Minibinder variants against a Desulfuromonadia histidine phosphotransferase

The target is a histidine phosphotransferase from Desulfuromonadia: MDQTKQKRHTVSIDPELMDIVPTFLEYRWQDVASLQDALAHEDPCLIRKIAHNLRGAGKSFGFGAVTGIGMRLERAALTGNWSRISKFIDLLIEYLERVQPVSGR

Starting binder: SSPSDEAALEALKDEASLEAMKRRYVGFPRLYAVVDLVQRLNQKGEEVPENLKKLFLKLLKKAQAAMASGGTEQ

Here is the predicted structure of the unmutated complex.
């Protein structure tokens, strides 16, 4: 039994997009940094904007987990629930650290 | 590529056009996200990859067809 952080989140990606997946993921890490900054300044409008973008980007590129986290962040920002926002940013970080995109068919 | 395809791809170089597309296609999340990725690439001074241009045109044509029939993207 292996409970290490070496578990990967395999995701099937449109072969046409595989060349730009590293760039896509780099921008998701920039989103993490922006979310952390927006949380520190308690800026729900910026959090909602970033979350909306995460939601769309996830759907378009087939990153379902990114879509789901974006939806949750958007909802938490509407209610001003800073604790939930922090939790969902942490979930995004863990996902991005473990995601393994593979070319789909 | 067609003249309309060339015009659409040229619009990807223009910040005002990208912002207009994000507003116009708010009901089409995939197209919206692709436009946002292009915007980020432009801000970094990086070229838009050809496969992203092809995806953009594909999604744009789907959105335009859906709007002509009164639909929205899922």
């Amino acid at each position: 039994m292996d409970q290490t952080k070496q578990k990967r989140h395999t995701v099937s990606i449109d072969p046409e997009l595989m060349d730009i997946v590293p760039t896509f993921l780099e921008y998701r890490w920039q989103d993490v940094a922006s979310l952390q900054d927006a949380l520190a300044h308690e800026d729900p409008c910026l959090i909602r904007k970033i979350a909306h973008n995460l939601r769309g980007a996830g759907k378009s590129f087939g990153f379902g987990a990114v879509t789901g986290i974006g939806m949750r962040l958007e909802r938490a920002a509407l209610t001003g629930n800073w604790s939930r926002i922090s939790k969902f940013i942490d979930l995004l970080i863990e996902y991005l650290e473990r995601v393994q995109p593979v070319s789909g068919r | 590529s067609s003249p309309s395809d060339e015009a659409a791809l040229e619009a990807l170089k223009d910040e005002a056009s990208l912002e207009a597309m994000k507003r116009r296609y708010v009901g089409f999340p995939r197209l919206y996200a692709v436009v946002d990725l292009v915007q980020r690439l432009n801000q970094k001074g990086e070229e838009v990859p050809e496969n992203l241009k092809k995806l953009f045109l594909k999604l744009l044509k789907k959105a335009q067809a859906a709007m002509a029939s009164g639909g929205t993207e899922q």

All structures and binding outcomes here are predictions drawn from a modelled interface, not measurements.

The first variant makes the binder replacements K44Y in helix 3 and P49T in the following loop. The parent sequence, initially the starting binder, has no reliable placement on the target, so neither old residue has assignable contacts. The prediction is essentially unchanged. The variant's placement is also uncertain, and neither replacement is kept.

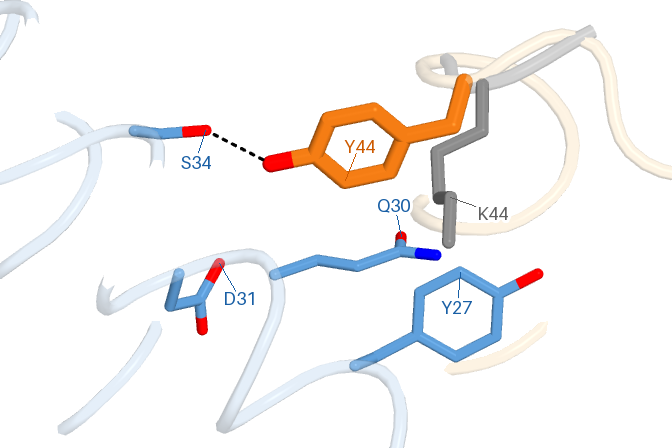
K44Y with the parent overlaid on the variant's pose, showing the old side chain in gray, the new one in orange and target Y27, Q30, D31 and S34 in blue. In every panel, a dashed line is a polar contact in that particular model; the text follows the consensus of the predictions, so the two can differ.

Y32A and D36I remove an aromatic ring and a negative charge from binder helix 3, where neither has a known partner. The variant comes out about level with the parent sequence. It still lacks a defined docking position and is set aside.

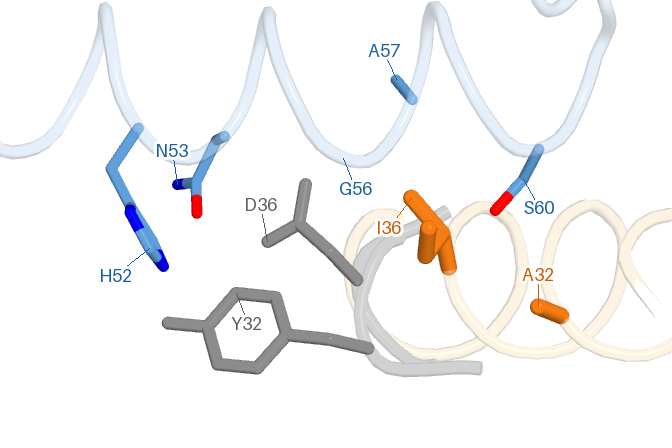
Y32A and D36I, with target H52, N53, G56, A57 and S60.

K62R exchanges a helix 4 lysine, its contacts undetermined, for another positive residue. The modelled interface neither improves nor deteriorates appreciably. No trustworthy contacts emerge, and the lysine stays.

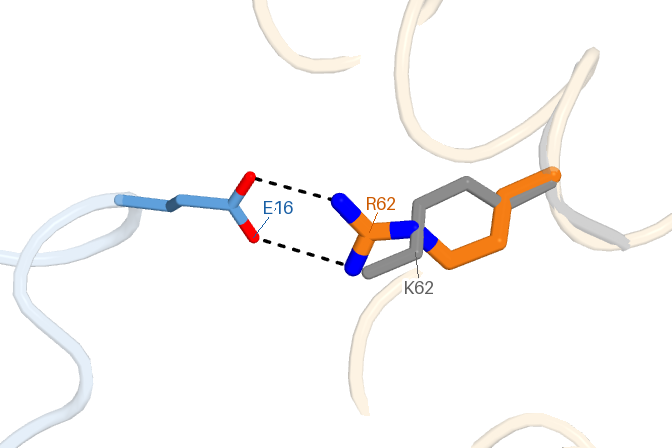
K62R and target E16, with the parent overlaid on the variant's pose.

L55Q puts a polar amide in place of a helix 4 leucine whose partners are likewise unresolved. This variant comes out behind in the prediction and is dropped. Losing hydrophobic surface may matter, but there are no reliable contacts to explain the result.

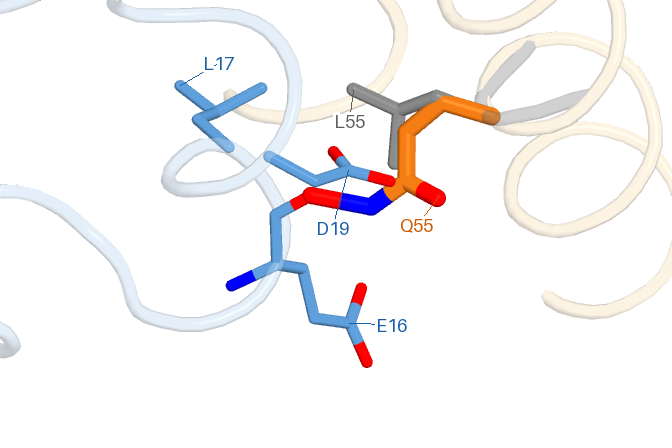
L55Q and target E16, L17 and D19, with the parent overlaid on the variant's pose.

In helix 3, R40F replaces an arginine of unknown contacts with an uncharged ring. The prediction hardly moves. Docking remains uncertain, and the parent sequence stands.

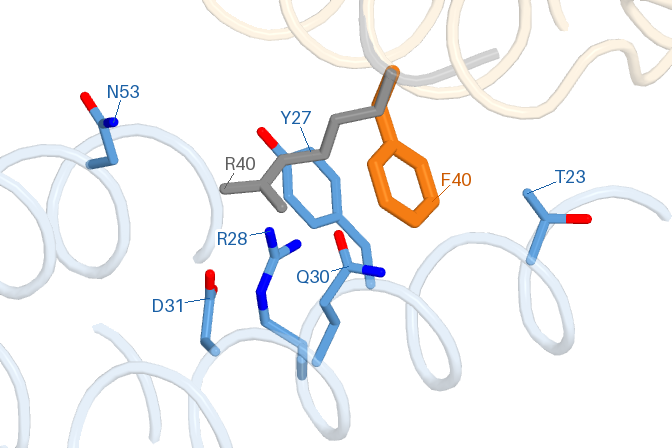
R40F, with target T23, Y27, R28, Q30, D31 and N53.

P29D in helix 3 and N51K in helix 4 add charges at binder positions with no established partners. The result is roughly a tie in the prediction. The pair does not settle the binder on the target and is not retained.

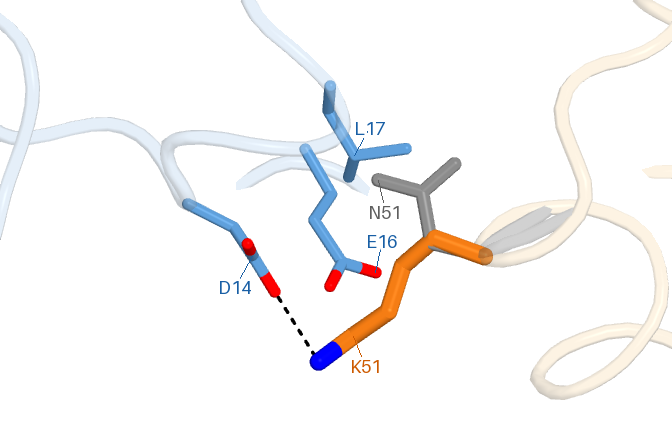
N51K and target D14, E16 and L17, with the parent overlaid on the variant's pose.

L41I reshapes a hydrophobic side chain in helix 3, while E46G removes an acidic one from the next loop. Neither old residue has assignable contacts. The modelled interface improves greatly, and this variant becomes the parent sequence. The binder now has a defined pose, with I41 resting against target Y27 and G46 just grazing the same residue. Isoleucine may fit the ring better, and glycine may free the loop or remove an awkward charge, but the two contributions cannot be separated.

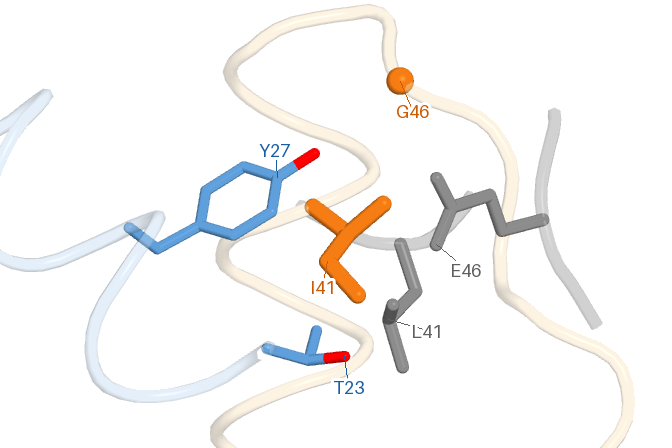
L41I and E46G, with target T23 and Y27.

G46M places a long side chain where the binder loop skims target Y27. The variant falls far behind in the prediction, so glycine stays. M46 finds no lasting partner, and the pose shifts: binder P29 and A33 meet target H52 and A57, respectively, and binder K44 pairs with target E26, while binder R30 loses its salt bridges to target D14 and E16. The loop probably needs glycine's small size or backbone freedom to sit here.

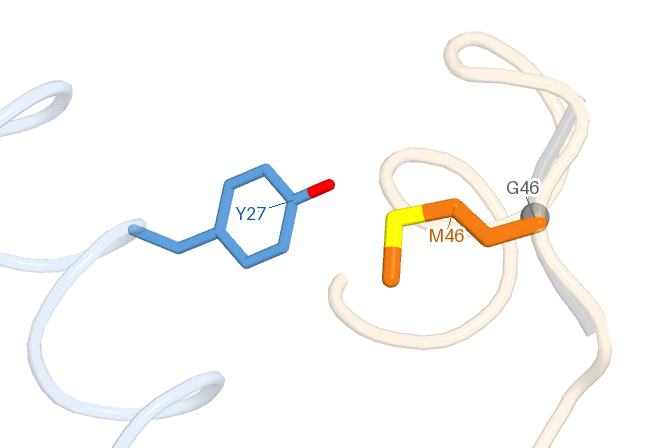
G46M and target Y27, with the parent overlaid on the variant's pose.

A33Y and L37S alter helix 3, where binder A33 lies against target S60 and F61, and binder L37 against target T23, F24 and F61. The modelled interface deteriorates sharply, and both are discarded. The binder can no longer be placed reliably. Tyrosine may crowd a tight spot, serine may leave a hydrophobic patch uncovered, or both.

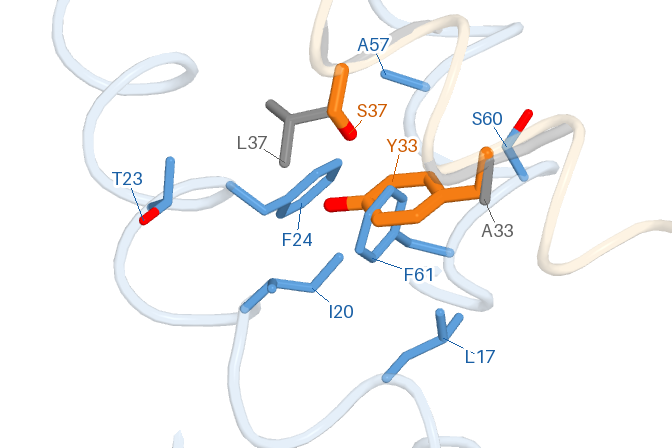
A33Y and L37S overlaid on the parent's pose, with target residues including T23, F24, S60 and F61.

I41F enlarges the binder residue touching target Y27, and K62G removes the side chain that forms a salt bridge with target E16. Together they come out far behind in the prediction and are not kept. F41 contacts target T23 and Y27, while G62 has no steady partner. In the shifted pose, binder N51 reaches target I20, but binder A33 leaves target S60 and F61, and binder L37 leaves target T23. The bulky ring may displace helix 3, while glycine gives up a charge pair and may loosen helix 4.

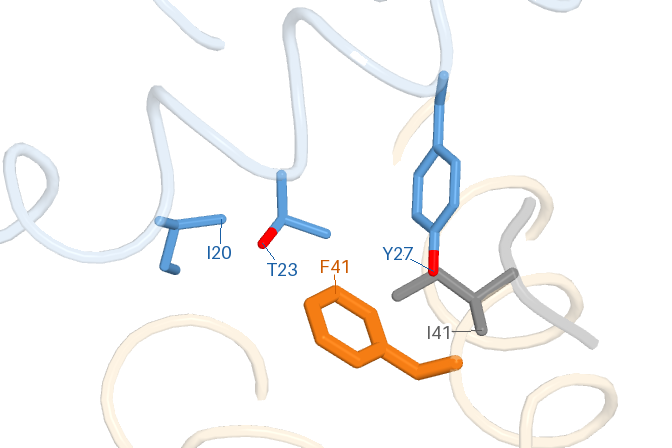
I41F, with target I20, T23 and Y27.

K44M replaces a binder lysine that lies along target Y27 and Q30 and hydrogen bonds to target S34. The modelled interface improves, and M44 joins the parent sequence. Methionine keeps the packing with Y27 and Q30 without the hydrogen bond. A flexible, neutral chain plausibly covers this surface without the cost of partly burying a charge. The earlier tyrosine here came with another replacement in a binder lacking a defined pose, so it offers little comparison.

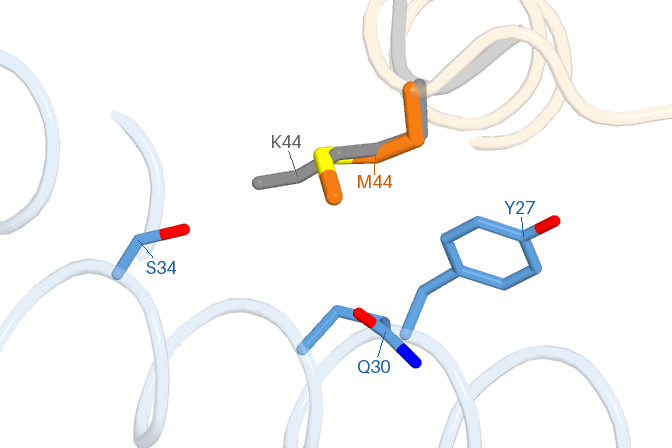
K44M, with target Y27, Q30 and S34.

R30Y changes the helix 3 arginine that rests against target D14 and E16 and forms salt bridges with both. The prediction puts this variant far behind, and arginine is retained. Y30 hydrogen bonds to target D14 and touches D14 and L17, but the salt bridges are gone and binder L37 loses target T23. A neutral ring seems a poor substitute for positive charge beside this acidic patch.

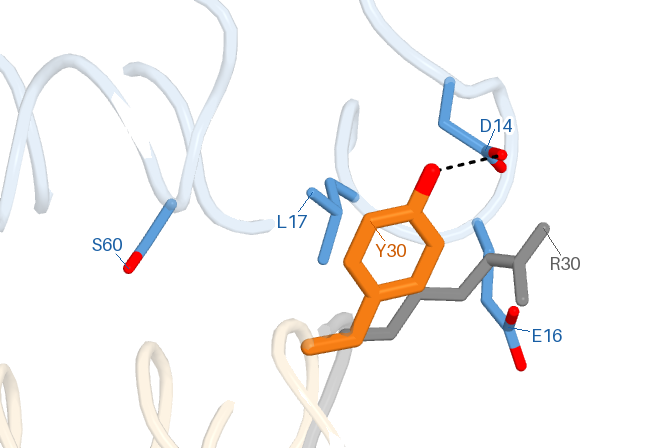
R30Y, with target D14, E16, L17 and S60.

A33S adds a hydroxyl where the binder meets target S60 and F61, and D36Y enlarges a residue that only brushes target A57. There is a large deterioration in the modelled interface, and neither is carried forward. S33 keeps alanine's partners and hydrogen bonds to the backbone of target S60. Y36 lies over target G56 and A57 and hydrogen bonds to the backbone of target N53. Yet binder L37 loses target T23, suggesting that the added bulk disturbs the seating of helix 3 more than the new bonds can repay.

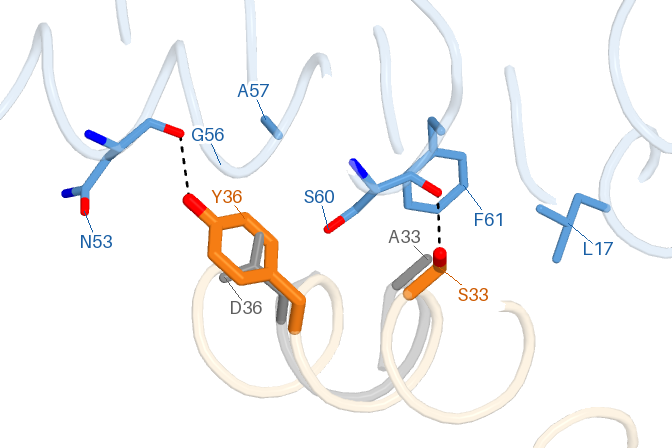
A33S and D36Y, with target L17, N53, G56, A57, S60 and F61.

The next variant combines R40D with K62R. Binder R40 touches target Y27 and pairs with target D31, but sits near the positive target R28, while binder K62 pairs with target E16. The variant comes out ahead in the prediction and becomes the parent sequence. D40 forms a salt bridge with R28, and R62 maintains the one with E16. Turning repulsion into attraction is a likely reason, although R40D is not tested alone. The earlier ties for R40F and K62R, both without a defined pose, cannot apportion the gain.

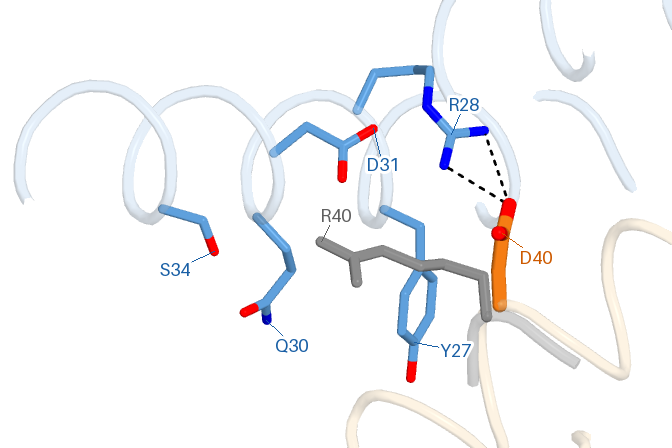
R40D, with target Y27, R28, Q30, D31 and S34.

V34E puts an acid in place of a helix 3 valine in light contact with target L17 and I20. The modelled interface deteriorates severely, so valine stays. E34 makes no persistent contact, and binder M44 loses target Q30. A carboxylate is probably costly beside these hydrophobic residues, and it could also disturb the binder's own packing.

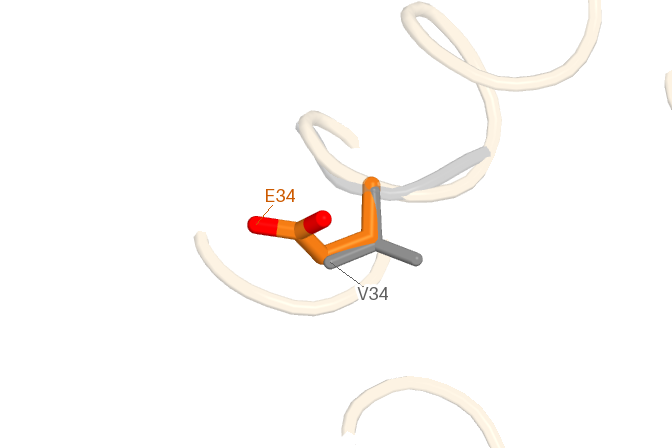
V34E with the parent overlaid on the variant's pose and no target residue near enough to draw.

L37Y replaces the binder leucine nestled among target T23, F24 and F61. The variant lands far behind in the prediction and is dropped. No dependable pose remains. Tyrosine may be too large and polar here, which, alongside the variant containing L37S, suggests a site suited to a medium-sized hydrophobic side chain.

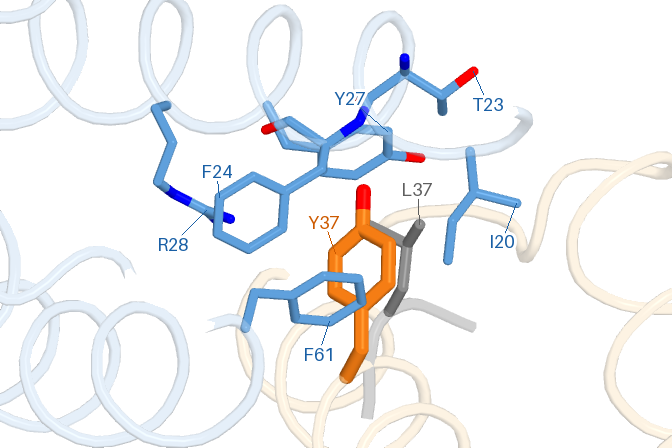
L37Y, with target I20, T23, F24, Y27, R28 and F61.

The best design overall carries R40D, L41I, K44M, E46G and K62R. It comes out far ahead of the start in the prediction, with a confidently modelled interface.

Final binder: SSPSDEAALEALKDEASLEAMKRRYVGFPRLYAVVDLVQDINQMGGEVPENLKKLFLKLLKRAQAAMASGGTEQ

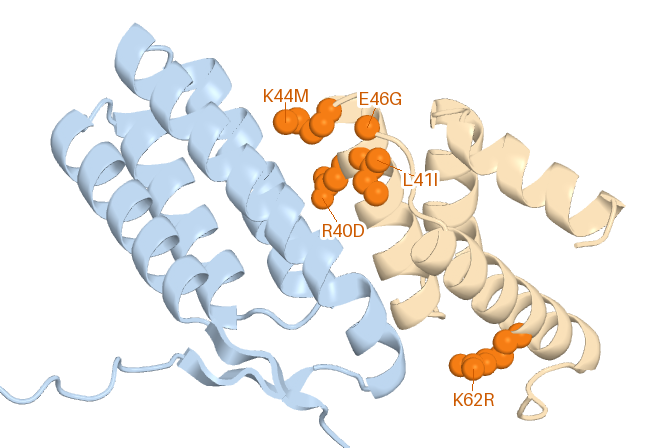
The final complex, with the target in pale blue, the binder in pale orange and side chains that differ from the start as orange spheres.

Against this target, the predictions favor a closely fitted hydrophobic face on binder helix 3. That means a small alanine at 33 against target S60 and F61, leucine at 37 against target T23, F24 and F61, isoleucine at 41 against target Y27, and methionine at 44 along target Y27 and Q30. Nonpolar V34 and a glycine at loop position 46 appear to support this face. From helix 4, binder L52 and L55 cover target I20.

Around that packing, the predictions favor complementary charges: binder R30 for target D14 and E16, binder K58 and R62 for target E16, and binder D40 for target R28. Hydrogen bonds join binder D36 to target S60 and binder N51 to target D19. The changes to avoid are a bulky residue at 46, an acid at 34, tyrosine at 37, glutamine at 55 and loss of the positive charge at 30. Larger residues at 33, 36 and 41, serine at 37 and glycine at 62 also look unfavorable, though that evidence comes only from paired replacements.